Substitutions in a nanobody directed at a Photobacterium DUF3653 protein

The target was a DUF3653 domain-containing protein from Photobacterium.

Target sequence: MLHESFVKLFWRHFDSINQAAAWFHVRPITIKRWLDGDIDVNPMAEKLLIIRARGYLPDDTRWMGFRVDEERCIIITPEGRVFSPKELDSWALRFD

Starting nanobody, numbered sequentially along its chain: EVQLVESGGGLVQAGGSLRLSCVASGITVSESAMAWYRQPPGNERDWVATIYKKITIYADSVKGRFTVSRDNAKNTLYLQMNSLEPEDTATYYCWDQFNGIWGQGTLVTVSS

Modelled complex:
């Protein structure tokens, strides 16, 4: 992706250089160099950030519009309905 | 010693405007990624906006209403807040995303 697009996506998902370095398993100086454009972003790191931004859902059109909110631990449908893991798990009990 | 000091908070009516300032010492704001966060009463701290070099990024809830900027000569970060809503009521914090330093915050109250 373009450098500016990487920087924008990066700061949407990380609060600090140190948080990102821990997540990518690289040194903080490497993160700074990626953000400054001094070195090219590792293509695997770029892909990891995109997967994280997608909420770890498969790149499949049947998942289009679905989102995962990791902090609230919910899945959100394209229509905006929300479900917790506990709510999803209890569906089987409702149809016994 | 790195220090960030916010100011400009206060009481404002819905639809109004307010400009917050964050004066930095011990760092150079133009060399860092600087951010505004806010903490509504009884809630967690939420990201608002980031400025890094010429790139600005906004949370969806404030995009089009808030503008982050800086004055390098004054080593000061700004947040211009327009079209304020009661939901914007929070303590606003300046954050240095490279060095991990918080300011002490400035309270913004938006009344209906």
């Amino acid at each position: 992706m373009l450098h500016e697009s990487f920087v924008k996506l990066f700061w949407r998902h990380f609060d600090s250089i140190n948080q990102a370095a821990a997540w990518f398993h690289v040194r903080p100086i490497t993160i700074k160099r990626w953000l400054d454009g001094d070195i090219d972003v590792n293509p695997m790191a770029e892909k990891l950030l995109i997967i994280r931004a997608r909420g770890y859902l498969p790149d499949d059109t049947r998942w289009m519009g679905f989102r995962v909110d990791e902090e609230r631990c919910i899945i959100i449908t394209p229509e905006g309905r929300v479900f917790s893991p506990k709510e999803l798990d209890s569906w089987a009990l409702r149809f016994d | 010693e790195v220090q960030l000091v916010e100011s400009g908070g206060g009481l404002v009516q819905a639809g109004g405007s307010l400009r917050l300032s964050c004066v930095a010492s011990g760092i150079t704001v133009s060399e860092s990624a600087m951010a505004w966060y806010r903490q509504p009463p009884g809630n967690e701290r939420d990201w608002v906006a980031t400025i890094y070099k010429k790139i600005t990024i906004y949370a969806d809830s404030v995009k089009g209403r808030f503008t982050v900027s800086r004055d390098n000569a004054k080593n000061t970060l700004y947040l211009q807040m327009n079209s304020l809503e009661p939901e914007d009521t929070a303590t606003y914090y300046c954050w240095d995303q490279f060095n991990g330093i918080w300011g002490q915050g400035t309270l913004v109250t938006v009344s209906s």

All structures and outcomes described here were model predictions, untested by experiment.

(1) For the nanobody mutant carrying T50V and F98H, the predicted strength of binding shrank sharply, and the starting sequence remained the working design. T50 in CDR2 and F98 in CDR3 had both rested against target W11, with F98 also reaching target I17 and K32. The mutant could not be placed reliably on the target. Histidine, being more polar than phenylalanine, may have suited this largely hydrophobic patch poorly, although the loss of the threonine hydroxyl could also have mattered.

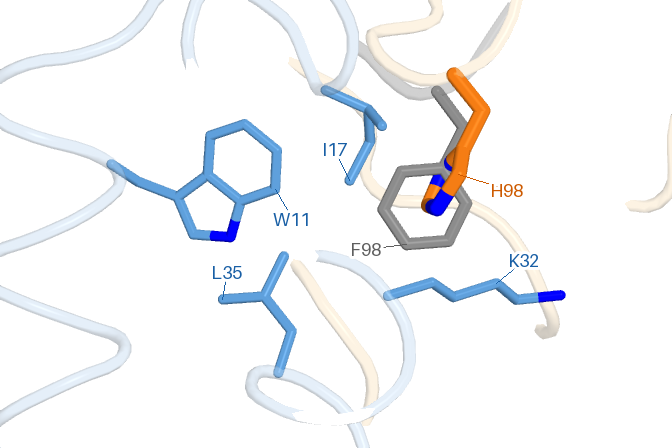
F98H on the starting pose near target W11, I17, K32 and L35, with the old side chain gray, the new one orange and target residues blue. Dashes in these pictures mark polar contacts in a single prediction; only those that persist from model to model count as bonds in the text.

(2) Introducing M34L and Q97G into the binder increased its predicted affinity, and both were carried forward. Position 34 in CDR1 made no lasting contact with either side chain. In CDR3, glycine gave up the glutamine's contacts with target W11 and D15 but kept the main-chain hydrogen bond to target I17. Binder Y52 gained contact with W11, while binder Y37 lost its packing against D15 and binder D60 its salt bridge to target R12. These mostly subtractive changes did not explain the gain, and neither substitution could be credited alone.

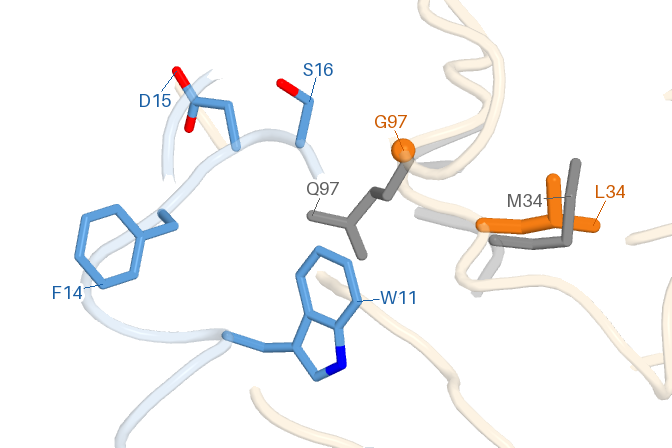
Q97G and M34L, with target W11, F14, D15 and S16.

(3) Following I55L and F98Q, the binder was expected to hold the target far less tightly than the working design did. I55 in CDR2 had lain against E4, V7 and K8 on the target's first helix, and F98 against W11 and I17. No dependable complex emerged. One substitution reshaped a hydrophobic contact and the other replaced an aromatic ring with a polar amide, so either was a plausible cause.

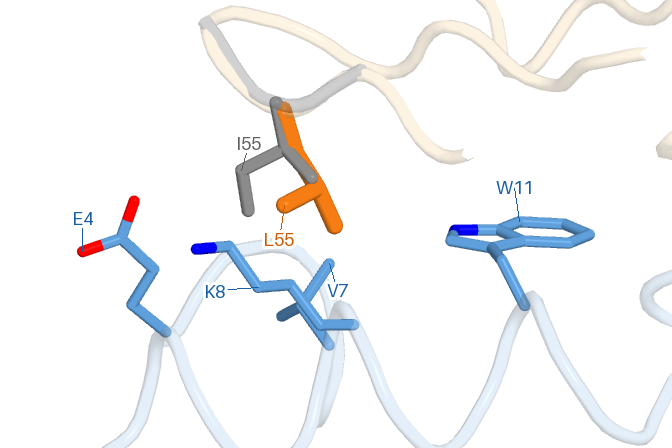
I55L on the working design's pose, with target E4, V7, K8 and W11.

(4) The computed consequence of Y52E, I55L and W95R was greatly weakened binding. Y52 had touched target V7, W11 and L35 while hydrogen-bonding to D36, and W95 in CDR3 had bonded to the backbone of target D15. The mutant's position on the target was uncertain. Glutamate would have brought a negative charge close to D36, but with two aromatic rings removed and I55 also altered, the blame could not be apportioned.

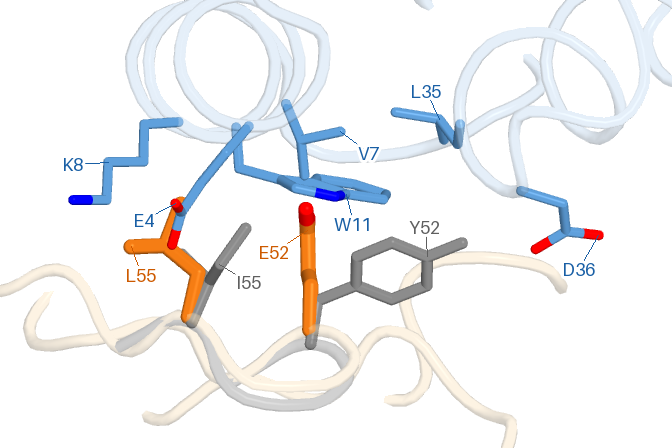
Y52E and I55L on the working design's pose, with target E4, V7, K8, W11, L35 and D36.

(5) The modelled interaction between the target and the I55L mutant suffered severely. Isoleucine had fitted against target E4, V7 and K8, whereas leucine left no convincing binding arrangement. The two side chains are equal in size and similarly hydrophobic, so the position probably depended on shape, particularly isoleucine's branch next to the backbone. This substitution alone could have accounted for mutants 3 and 4, which therefore said little about their other changes.

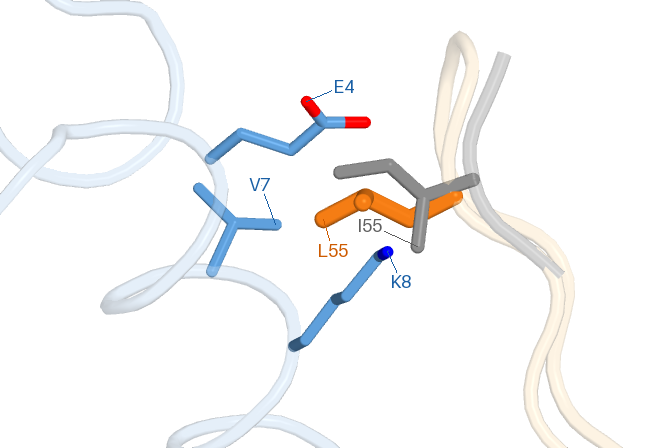
I55L on the working design's pose, with target E4, V7 and K8.

(6) In the G100E mutant, the predicted bond with the target was stronger than in the working design, and the substitution was retained. Glycine at this CDR3 position had made no persistent contact. Glutamate hydrogen-bonded to target S16 and lay against both S16 and N18, where a loop enters a helix. Its carboxylate apparently suited these polar residues and extended the interface.

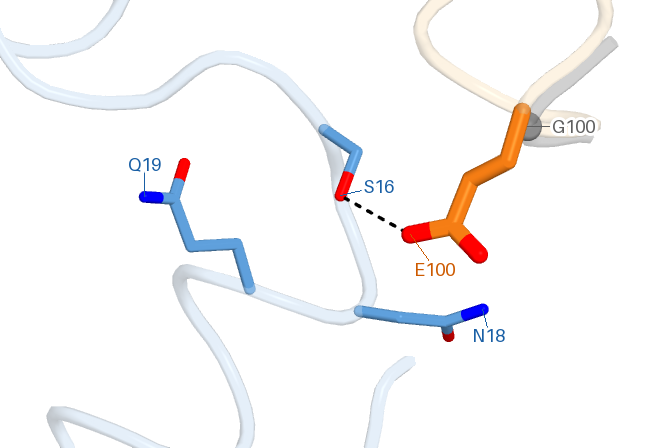
G100E, with target S16, N18 and Q19.

(7) For the mutant combining S32T, I57V and G97N, the predicted strength of binding persisted at about the same level, and the working design was unchanged. T32 in CDR1 stayed clear of the target, and V57 in CDR2 kept isoleucine's contacts with target K8, W11 and R12. N97 touched W11 and S16 and bonded to the backbone of D15 and I17. Binder Y37 and Y52 gained packing against D15 and D36, respectively, but Y52 lost V7 and L35, and F98 lost W11. Gains and losses may have cancelled.

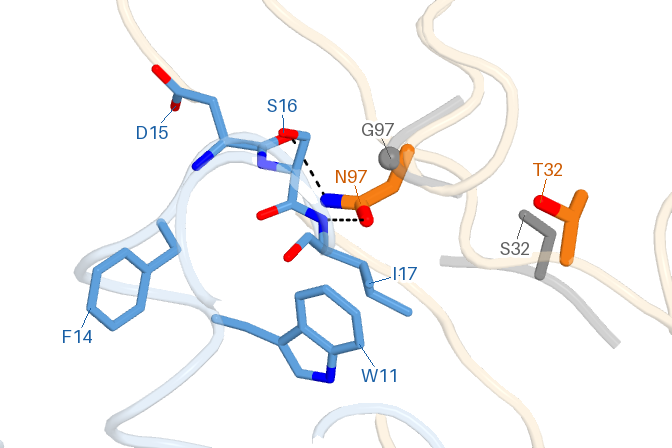
G97N and S32T, with target W11, F14, D15, S16 and I17.

(8) Introducing Y52R and I55L into the binder greatly decreased its predicted affinity. Arginine might in principle have paired with target D36, but it lacked the ring that tyrosine had set against V7, W11 and L35, and no credible complex was obtained. Since I55L had been so damaging alone, the effect of arginine remained unknown.

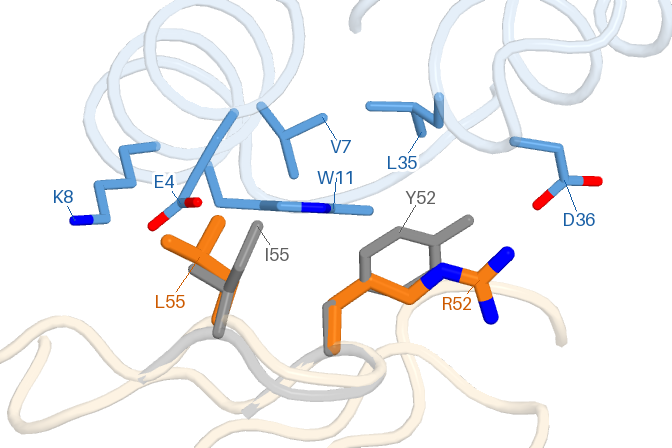
Y52R and I55L on the working design's pose, with target E4, V7, K8, W11, L35 and D36.

(9) Following S32T, the binder was expected to hold the target about as tightly as the working design, which was kept. Neither serine nor threonine engaged the target, so the extra methyl group apparently had little to act on. Binder Y52 lost its contact with target V7 at no evident cost.

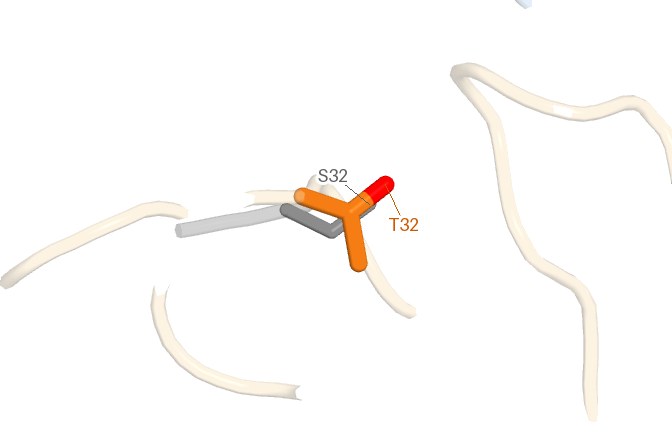
S32T, with no target residue near enough to be drawn.

(10) The computed consequence of I55Y and G97H was much weaker binding. Y55 still touched target E4 and V7 and added a hydrogen bond to target H3, but lost K8. H97 met W11 and D15 and bonded to the D15 backbone, giving up the main-chain bond to I17. Binder Y37 gained packing against D15, while Y52 lost V7 and F98 lost W11. Either bulky ring may have disturbed the fit, and the new hydrogen bonds did not compensate.

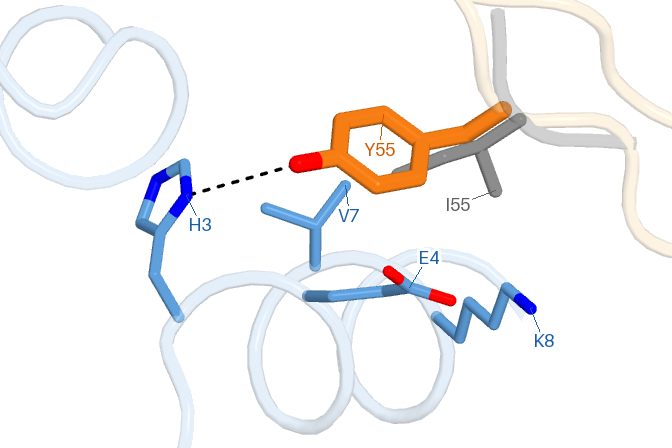
I55Y, with target H3, E4, V7 and K8.

(11) The modelled interaction between the target and the K54H mutant was essentially unaffected, and the substitution was not adopted. Lysine at this CDR2 position had no regular partner, whereas histidine hydrogen-bonded to target E4. A bond at the rim of the interface competes with water, which may explain why it added so little.

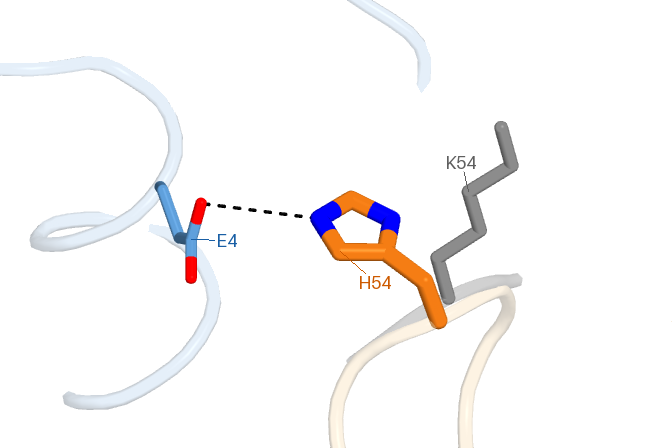
K54H, with target E4.

(12) In the mutant bearing Y52D and Y58R, the predicted bond with the target was far weaker than in the working design. No trustworthy pose was found. Aspartate removed the ring that had met target V7, W11 and L35 and would have placed like charge near D36. Y58 in CDR2 had bonded to target R12 through its backbone, which arginine could also do, though with possible repulsion between the side chains. The two effects were not separated.

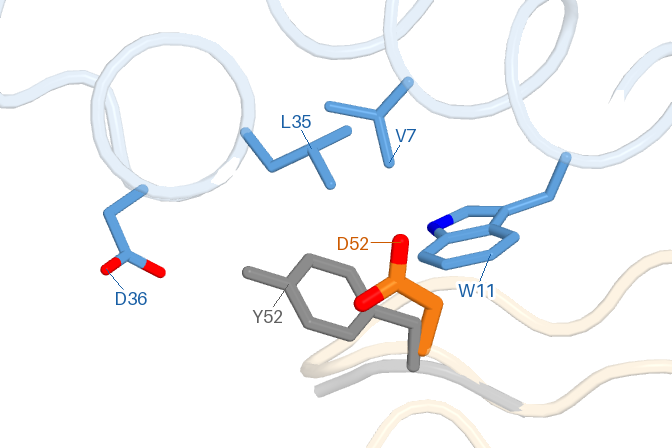
Y52D on the working design's pose, with target V7, W11, L35 and D36.

(13) For the Y52L mutant, the predicted strength of binding shrank steeply, and its placement on the target was unresolved. Leucine preserved hydrophobic character but offered neither tyrosine's flat ring for target V7, W11 and L35 nor its hydroxyl for D36. The position probably required one or both features, consistent with the results for mutants containing glutamate, arginine or aspartate there.

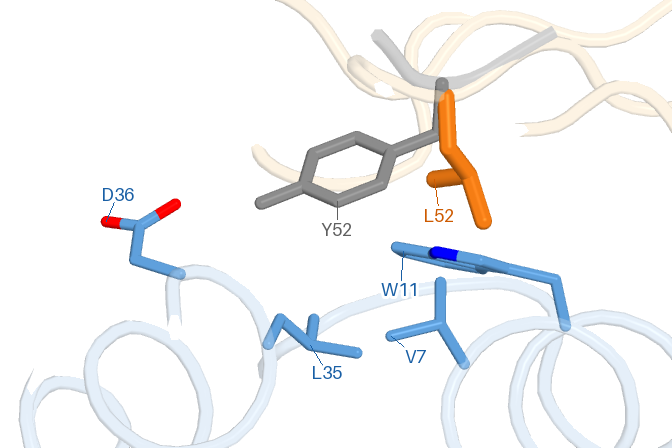
Y52L on the working design's pose, with target V7, W11, L35 and D36.

(14) Introducing S32T, I57V and N99R into the binder increased its predicted affinity, and all three entered the working design. V57 kept target K8 and R12 but lost W11, and neither T32 nor R99 in CDR3 made a sustained contact. Binder Y37 regained packing against D15, while Y52 lost V7. The contacts offered no clear explanation. Comparison with mutants 7 and 9 hinted at an indirect contribution from N99R, but it was never examined alone.

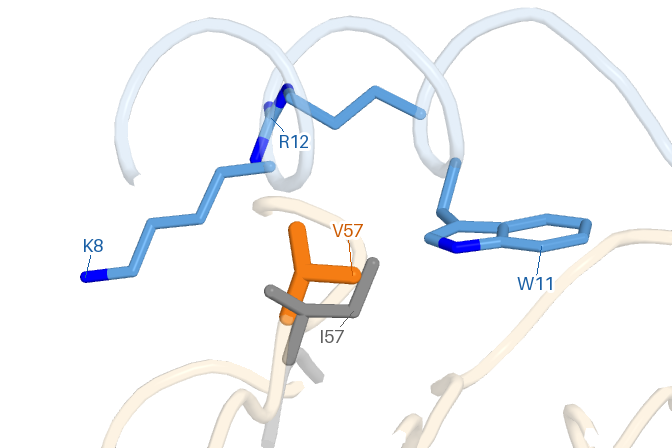
I57V, with target K8, W11 and R12.

(15) Following G97Q and E100A, the binder was expected to hold the target much less tightly than the working design. Restored glutamine touched target W11 and D15, bonded to the D15 backbone and preserved the main-chain link to I17. Alanine lost the hydrogen bonds that E100 had by then formed with both S16 and N18. That loss was a plausible cause, but the pair also reversed part of mutant 2, so glutamine may have contributed.

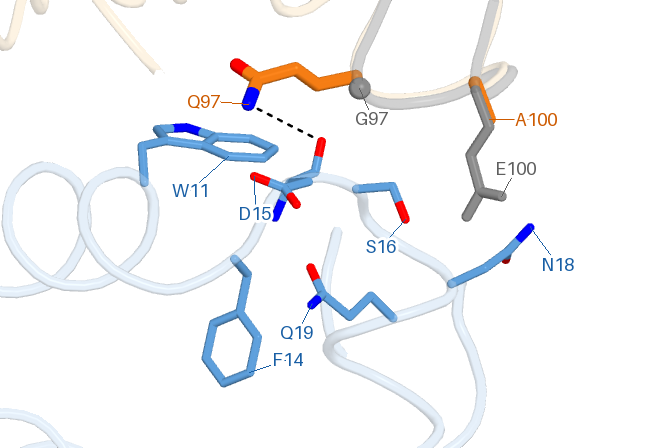
G97Q and E100A, with target W11, F14, D15, S16, N18 and Q19.

(16) The computed consequence of Y58W and E100H was severely weakened binding, with no well-defined complex. Histidine removed the carboxylate that had engaged target S16 and N18. Tryptophan could in principle have kept the backbone bond from position 58 to target R12, but its larger ring may have disturbed CDR2. Neither explanation could be singled out.

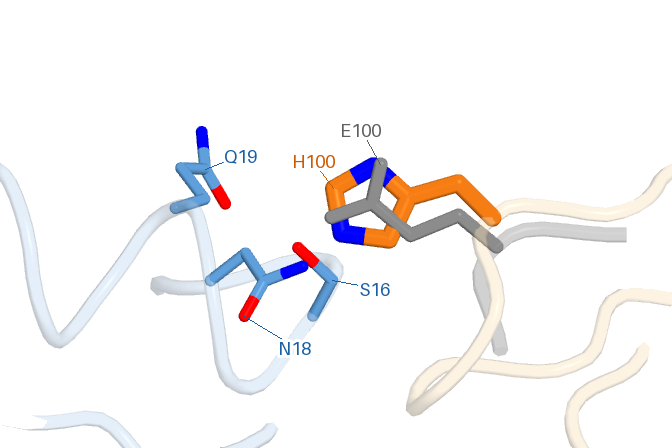
E100H on the working design's pose, with target S16, N18 and Q19.

(17) The modelled interaction between the target and the mutant with V57A, G97P and E100A was largely unaffected, and the working design stood. A57 touched target K8 and W11 but lost R12, while A100 again lacked a partner. P97 kept the main-chain bond to I17 and added contact with W11. Binder W47 also reached W11 and Y52 settled against D36, although binder K63 approached the like-charged R12. The added packing may have offset the loss of E100, which was evidently dispensable in this setting.

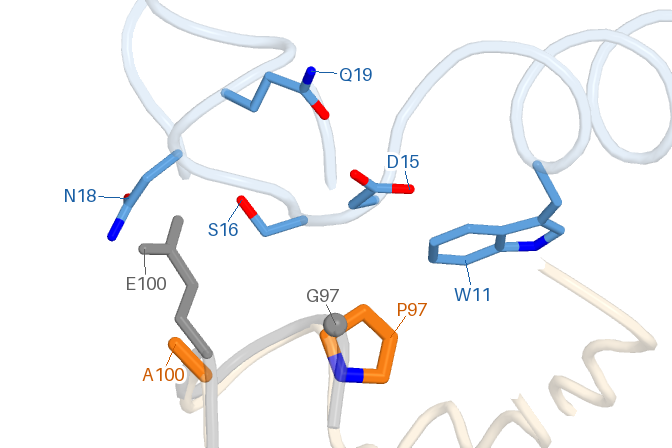
G97P and E100A, with target W11, D15, S16, N18 and Q19.

The best design was mutant 14, carrying S32T, M34L, I57V, Q97G, N99R and G100E. It was predicted to bind far better than the starting nanobody, although its interface was modelled with only moderate confidence.

Final sequence: EVQLVESGGGLVQAGGSLRLSCVASGITVSETALAWYRQPPGNERDWVATIYKKITVYADSVKGRFTVSRDNAKNTLYLQMNSLEPEDTATYYCWDGFREIWGQGTLVTVSS

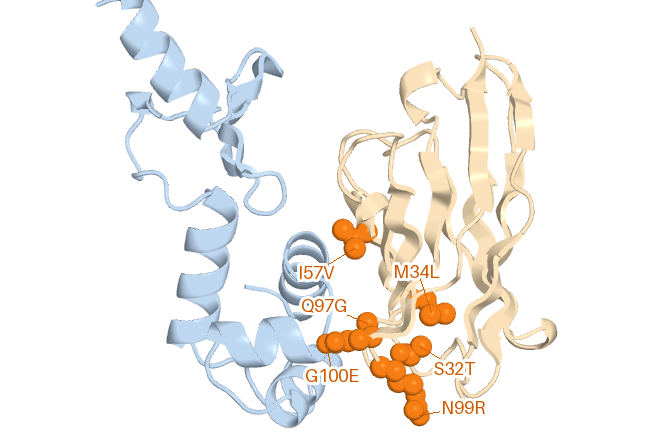
The whole final complex, with the target pale blue, the binder pale orange and side chains differing from the start as orange spheres.

Overall, the predictions favored a binder that surrounded target W11, here with A33, T50 and F98, and fitted the neighboring helical surfaces closely. The clearest preferences were for isoleucine at binder position 55, against target E4, V7 and K8, and tyrosine at 52, against L35 and D36. Even leucine was strongly disfavored at both. Evidence for phenylalanine at 98 was weaker, since it was never replaced alone, while position 57 tolerated smaller aliphatic residues.

Along the target's D15–N18 stretch, the predictions favored glutamate at 100, beside S16 and N18, and a compact residue at 97 that kept a hydrogen bond to the I17 backbone. Glycine, asparagine and proline were all accommodated there. The remaining polar contacts linked binder K53 to target D36, binder Y37 and W95 to D15, and binder D60 and the Y58 backbone to R12, though their individual worth was not established. The changes to avoid were reshaping positions 52 and 55 and, less certainly, placing bulky residues at 97 or removing E100 without compensation. Extra hydrogen bonds did not by themselves ensure tighter predicted binding.